User: A cysteine sits alongside two tryptophans in a site on my target, a DUF7689 domain-containing protein from Burkholderia. What suits a 68-residue minibinder there?

Target: MTFSDDEHRAVKGLFPSLADDTFKITSPRTHDYNCIAWAAGDQGNWWWPDGMNYWPDGLPLDDSIDNFVKAFEGLGYERCDSSGLEDGYEKVVIYAESSRTKHMARQLDDGCWTSKLGNLYDIRHGQPTDVDGQHYGKSQVFLRRPKANGA

Starting binder: QNRLLRAELEIKSDDKGHLSAYYEGQEEPVVLTVPGDDLIKPEKGVTFDEVLQIEKIRERLLEFLVSN

Here is the predicted structure of the unmutated complex.
């Protein structure tokens, strides 16, 4: 896939900490899934605890960090202390501002990260803090789960 | 508040990735246009007030589009 210099510039304007050597747009724009779904590996749904989109049964309809942690614990994740690669594990990170969840990203096999930018693109980025800032607040809660064996 | 519903339609080129929105009758709702063959082109003859509104709409579209 090839994306124009204008598209890359627009995304870097939204997230000024994106670094040229690791940042890449990796999908067309799509409304089919958001950042939370993307972190969960779902490319067919929009996830948000708003009563209108998908959210796991039995969890509250609010944007608290704990609610998002519980949603991902339901997928086999547990809290962990860092963004670093751990052999045999995969990771996600929750971004928040004032204890309200704004975004999630998923770790790639090489230690870089991927984010779905809401209704825009998937991107690859070097570290979680590359998309910290005005739109997503700060990357602050990491979760990990065992990778599926041989899958 | 319906600030996201005040978006105006913008021109979309095939390879430029321009964001598009349209203005639906009442209260100026926002409909996000995915890039593709179904984009609506605006009429010519943009006024000064419309230019200012288009810039604000672009900023709001980007904020809306990256949220969640």
């Amino acid at each position: 896939m090839t994306f124009s210099d204008d598209e890359h510039r627009a995304v870097k304007g939204l997230f000024p900490s994106l670094a040229d050597d690791t940042f890449k747009i990796t999908s067309p724009r799509t409304h089919d899934y958001n950042c939370i779904a993307w972190a969960a590996g779902d490319q067919g749904n929009w996830w948000w605890p708003d009563g209108m989109n998908y959210w796991p049964d039995g969890l509250p309809l609010d944007d608290s960090i704990d609610n998002f942690v519980k949603a991902f614990e339901g997928l086999g994740y547990e809290r962990c202390d860092s963004s670093g690669l751990e052999d045999g594990y995969e990771k996600v990170v929750i971004y928040a501002e004032s204890s309200r969840t704004k975004h999630m990203a998923r770790q790639l096999d090489d230690g870089c990260w991927t984010s779905k930018l809401g209704n825009l693109y998937d991107i690859r980025h070097g570290q979680p803090t590359d998309v910290d800032g005005q739109h997503y607040g700060k990357s602050q809660v990491f979760l990990r789960r065992p990778k599926a064996n041989g899958a | 508040q319906n600030r996201l519903l005040r978006a105006e339609l913008e021109i979309k080129s095939d390879d430029k990735g321009h964001l598009s929105a349209y203005y639906e009758g009442q209260e100026e709702p926002v409909v996000l246009t995915v890039p593709g063959d179904d984009l609506i082109k605006p009429e010519k003859g943009v006024t000064f007030d419309e230019v200012l509104q288009i810039e604000k709409i672009r900023e709001r579209l980007l904020e809306f589009l990256v949220s969640n």

Expert: Every structure here is a computed model, so each outcome is predicted rather than measured. Each mutant is compared with the parent, meaning the best design so far.

User: The starting binder has no reliable pose, so its contacts are unknown. Do R3E in a loop, P35Y in strand 3 and E63D in helix 3 make a better binder?

Expert: Yes, this mutant is predicted to bind better and becomes the parent. D63 hydrogen-bonds to and rests against target H135. Binder Y35 has no steady contact, and E3 lies near the like charge of target D6. The shorter acid at 63 may suit the histidine, though its effect isn't isolated.

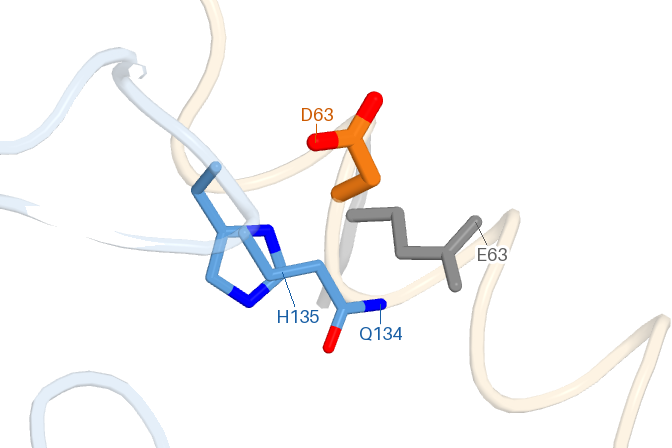
E63D beside target Q134 and H135, with the old side chain gray, the new one orange and target residues blue. These views use one predicted model apiece and draw its polar contacts as dashes; a bond that most other predictions lack is treated as absent in the text.

User: Is binding lost with Y23E, E59I and L62G? Y23, in strand 2, lies against target H31 and N119, hydrogen-bonding to the latter. In helix 3, E59 grazes target Q134 and L62 meets target L14.

Expert: Yes, predicted binding declines sharply, and no dependable pose remains. Losing the aromatic ring and the leucine probably removes packing, and glycine may loosen the helix.

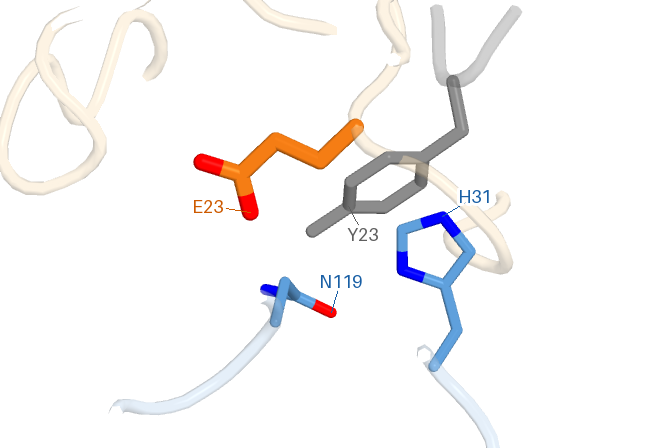
Y23E laid onto the parent's pose, with target H31 and N119.

User: E8, in strand 1, forms a salt bridge with target R29, hydrogen-bonds to target H31 and touches target L120. D63 engages target H135. Is the binder worse after E8R and D63E?

Expert: Yes, it is expected to bind worse, and its placement is uncertain. Arginine could repel target R29, while the longer glutamate may fit the histidine poorly.

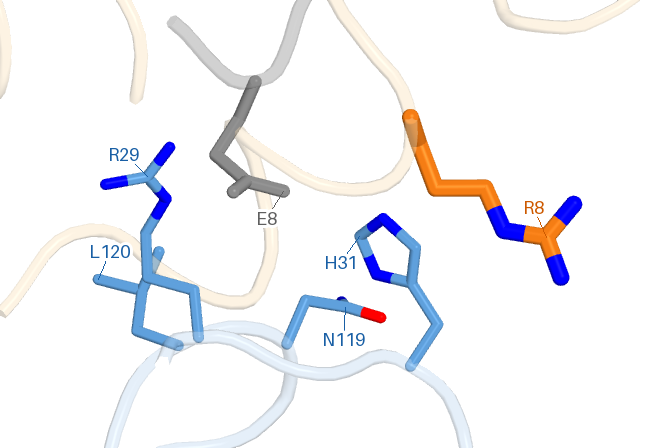
E8R laid onto the parent's pose, with target R29, H31, N119 and L120.

User: Do Y22F in strand 2 and P42F in a loop leave affinity intact? Neither original residue consistently touches the target.

Expert: No, predicted affinity drops, with no settled pose. Contacts don't explain this, although the tyrosine hydroxyl or the rigid proline might support the binder's fold.

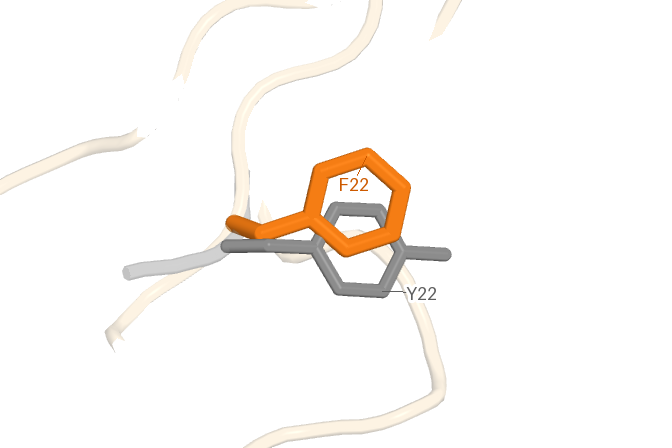
Y22F laid onto the parent's pose, with no target residue close enough to draw.

User: Is the mutant with D63M and N68H a better binder? D63 bonds to target H135. The terminal N68 makes backbone hydrogen bonds with target N34 and C35 and nestles against target W46 and W48.

Expert: No, it is modelled as a poorer binder, without a trustworthy pose. Methionine cannot reproduce aspartate's hydrogen bond, and a histidine ring may fit awkwardly beside the tryptophans.

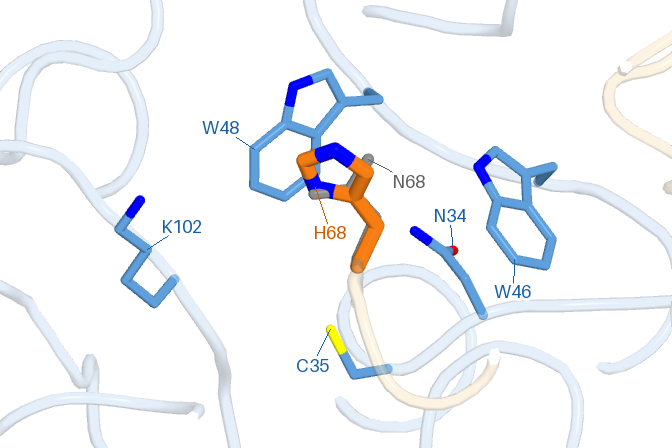
N68H with target N34, C35, W46, W48 and K102.

User: Is binding lost with L62N, D63T and V66L, all in helix 3? L62 contacts target L14, D63 contacts target H135, and V66 sits among target F15, L117, L120, H135 and Y136.

Expert: Yes, computed binding declines, and the pose is unresolved. Asparagine puts a polar group against a greasy surface, threonine removes a charge, and leucine may crowd valine's niche. Any of these could contribute.

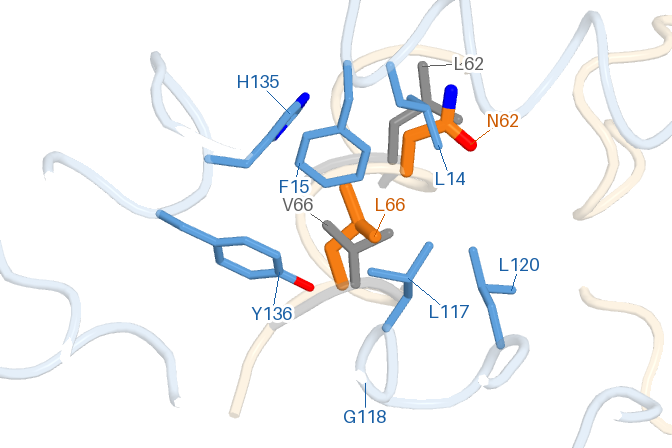
V66L and L62N with target L14, F15, L117, G118, L120, H135 and Y136.

User: Is the binder worse after E59T, L62T and N68Y? E59 skims target Q134, L62 leans on target L14, and N68 meets target N34, C35 and both tryptophans.

Expert: Yes, it is predicted to bind worse, with no clear placement. Threonine may cover the target leucine less well, and tyrosine may be too bulky for the terminal position.

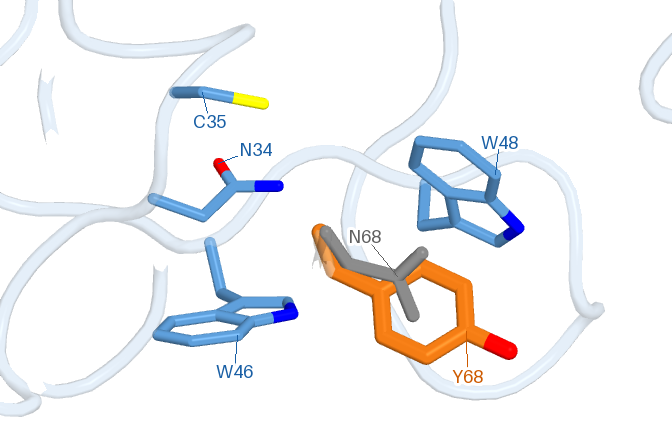
N68Y with target N34, C35, W46 and W48.

User: Do G36K and D37S in helix 1, plus I54S in a loop, leave affinity intact? None of the original residues keeps a target contact.

Expert: Predicted affinity actually increases, and this mutant becomes the parent. The new residues make no lasting contact either, so any benefit is presumably indirect, perhaps through the binder's shape or charge.

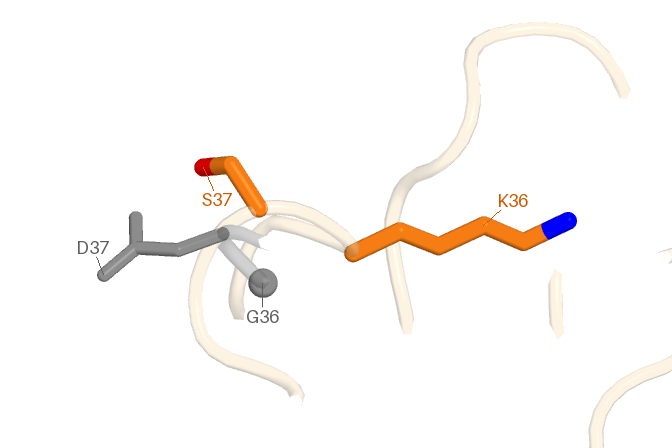
G36K and D37S, with no target residue close enough to draw.

User: Do G17A in strand 2 and K41R in a loop give a better binder? Neither position has a steady partner on the target.

Expert: Yes, a far better one by prediction, and both mutations carry forward. The pose shifts, and R41 lies against target H31. Binder Y23 now packs against and hydrogen-bonds to target H135, and binder Q26 bonds to the backbone of target G13. Some contacts go, including binder E8's salt bridge with target R29. Arginine's flat end may suit the histidine ring, but alanine could also help by steadying the strand.

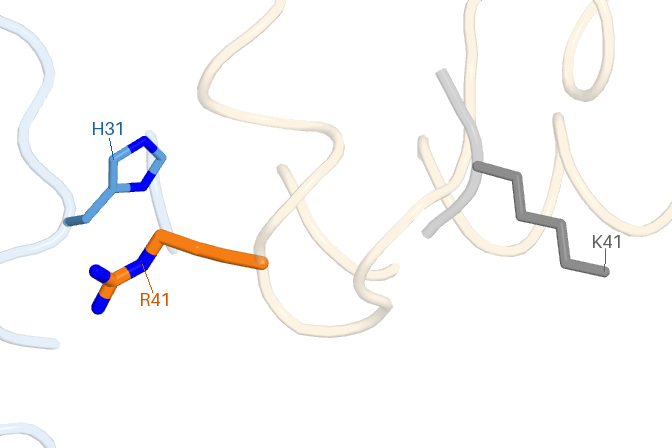
K41R with target H31, the earlier binder laid onto the new pose.

User: Is binding lost with Q1E, E3M and V31A? In the opening loop, Q1 hydrogen-bonds to the backbone of target G13 and L14 and touches target P16, while E3 brushes target Q134. V31, in strand 3, grazes target A10.

Expert: Yes, modelled binding declines steeply. M3 and A31 keep those light contacts, but E1 only skims target G133 and Q134. Binder Y23 loses its packing with target H135, as do binder R41 and F64 with target H31. Glutamate lacks glutamine's hydrogen-bond donor, which may release the binder's first residue.

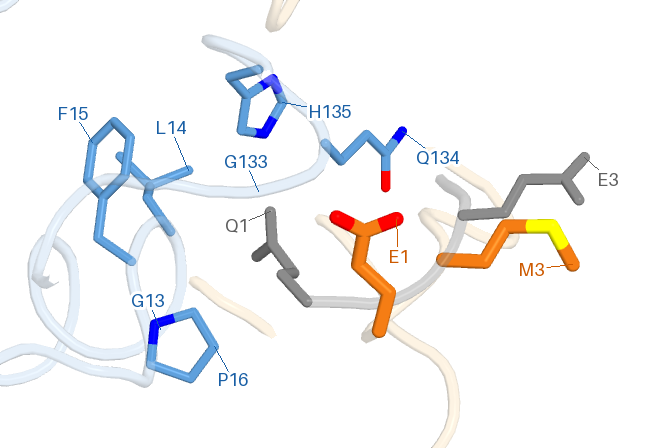
Q1E and E3M with target G13, L14, F15, P16, G133, Q134 and H135.

User: Is the binder worse after E3I, T33M and F64E? E3 brushes target Q134, and T33, in strand 3, has a backbone hydrogen bond to target R29. F64, in helix 3, rests against target H31 and N119, with a backbone bond to the latter.

Expert: Yes, it is expected to bind much worse. The light contact and both backbone bonds survive, but E64 loses the ring's packing, and binder Y23 no longer rests on target H135. Replacing an aromatic surface with a charge is a plausible cause.

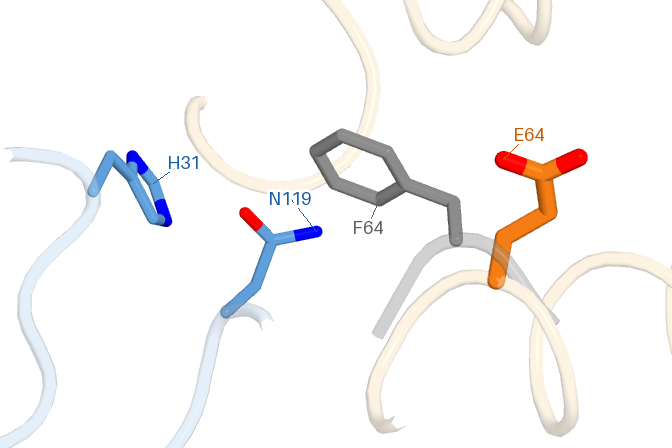
F64E with target H31 and N119.

User: Do R41V, L62R and L65I leave affinity intact? R41 meets target H31, and L62 now meets target H135. L65, in helix 3, touches target L120 and bonds backbone to backbone with target N119.

Expert: No, computed affinity drops heavily, and no reliable pose emerges. Arginine at 62 may disrupt close packing, and isoleucine, which branches near the backbone, may distort the helix end.

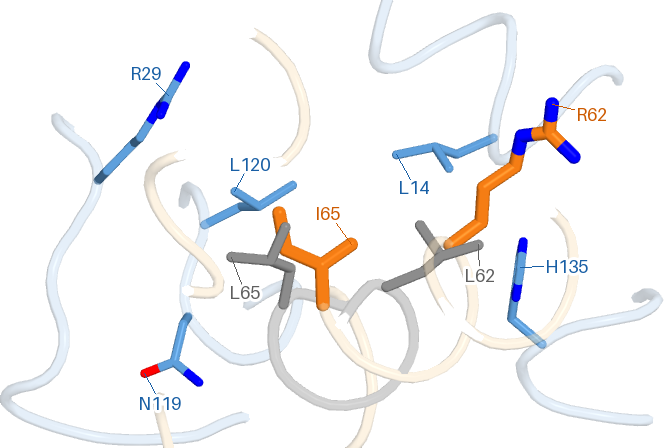
L65I and L62R with target L14, R29, N119, L120 and H135.

User: Is the mutant with L4S, Y35D and S67F a better binder? Y35 now lies against target R29. In the loops, L4 just reaches target Q134, and S67 skims target W46, G118 and Y136.

Expert: No, it is predicted to be far poorer, with its position uncertain. Aspartate could attract the target arginine but lacks tyrosine's broad face, and phenylalanine may crowd the binder's tail.

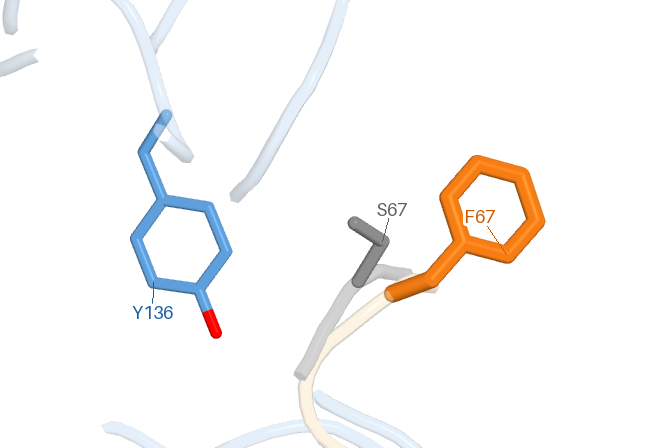
S67F with target Y136.

User: Is binding lost with L4N, R41D and N68D? L4 grazes target Q134, R41 touches target H31, and N68 engages target N34, C35 and W48.

Expert: Yes, predicted binding declines greatly. N4 and D41 hold no steady contacts, and D68 keeps only the backbone bond to target N34. Binder Y23 and D38 gain packing, apparently without compensating. The terminal site may prefer a neutral amide to an acid, though the charge reversal at 41 could also matter.

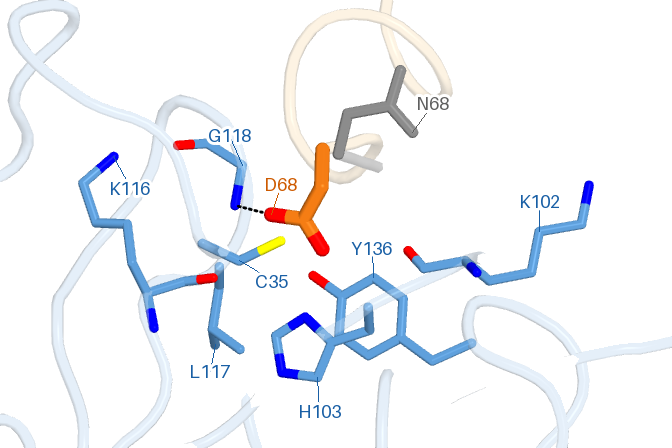
N68D with target C35, K102, H103, K116, L117, G118 and Y136.

User: Is the binder worse after V30A and S67F? V30, in strand 3, fits against target A10, G13 and L14, while S67 lightly touches target W46, G118 and Y136.

Expert: Yes, it is modelled to bind far worse, in a shifted pose. A30 moves to target D6 and R9, and F67 reaches target W48 and K102, while binder Y23, Q26 and F64 lose contacts. Either the smaller strand residue or the bulkier tail could displace the binder, so new contacts need not mean a better fit.

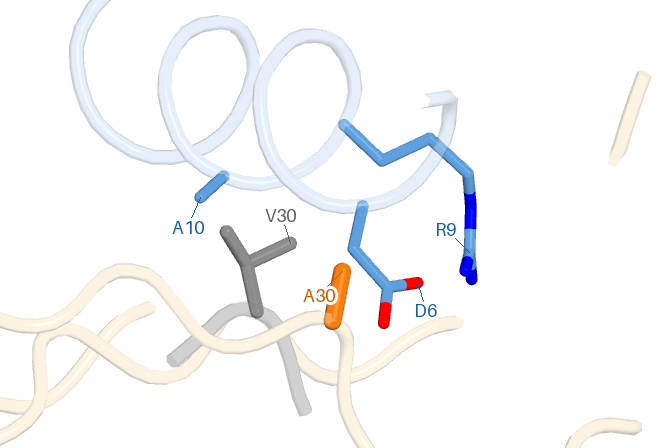
V30A with target D6, R9 and A10, the parent laid onto the new pose.

User: Do L4F, V31I and R41Y leave affinity intact? L4 and V31 only brush target Q134 and A10, respectively, and R41 rests on target H31.

Expert: Yes, predicted affinity is about the same, and the parent stays. F4 packs against target Q134 and adds a backbone bond to it, I31 still grazes target A10, and Y41 has no steady contact. Arginine's contact therefore seems dispensable, or is offset by the gain at position 4.

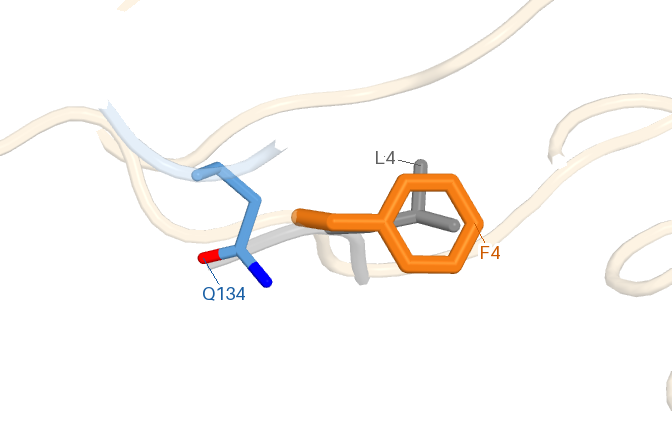
L4F with target Q134.

User: Do Y22F in strand 2 and K56D in helix 3 make a better binder? Neither original residue holds a target contact.

Expert: No, the prediction is a much poorer binder. Neither new residue engages the target, yet binder Q26 loses its bond to target G13. The cause is unclear, though the missing hydroxyl or the reversed charge might alter the fold.

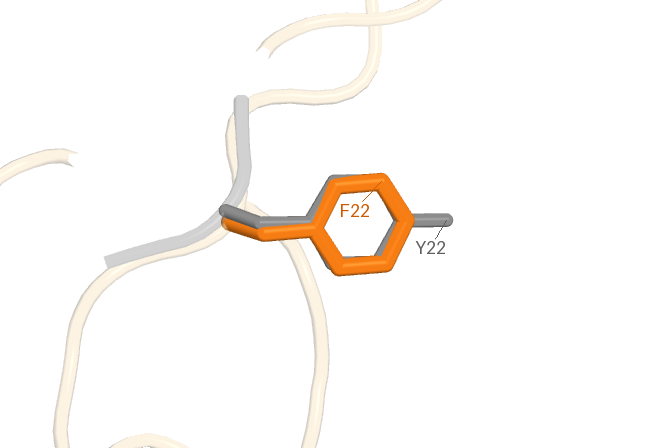
Y22F, with no target residue close enough to draw.

User: Which design is best overall?

Expert: It carries R3E, P35Y, E63D, G36K, D37S, I54S, G17A and K41R. It is predicted to bind far better than the starting binder, with a confidently modelled interface.

Final binder: QNELLRAELEIKSDDKAHLSAYYEGQEEPVVLTVYKSDLIRPEKGVTFDEVLQSEKIRERLLDFLVSN

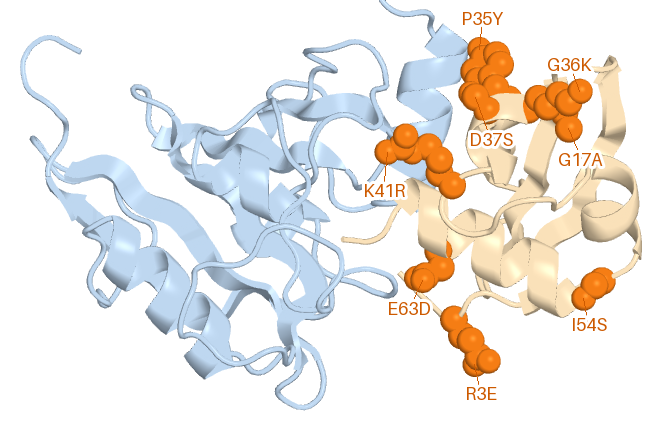
The whole final complex, with the target pale blue, the binder pale orange and side chains that differ from the start as orange spheres.

User: What does this target want from a binder?

Expert: The predictions favor an interface built around the binder's last helix and tail. Hydrophobic L62, F64, L65 and V66 cover target L14, H31, N119, L120, H135 and Y136, supported by backbone hydrogen bonds. A compact, neutral N68 meets target N34, C35 and W48.

Along the binder's strands, they favor aromatic Y23 against target H135, aromatic Y35 against target R29, and aliphatic V30 and L32 against target L14. The amides of binder Q1 and Q26 bond to the target backbone at G13, and acidic binder D38 pairs with target R29. Binder R41 touches target H31 but appears replaceable in some settings.

They disfavor mutants with glycine or polar residues at binder position 62, acids at 1, 23, 35 or 64, phenylalanine at 67, or a ring or acid at 68. Mutants that shrink V30 or remove the hydroxyl of Y22 also fare poorly. Because every mutant combines mutations, each of these preferences remains an inference.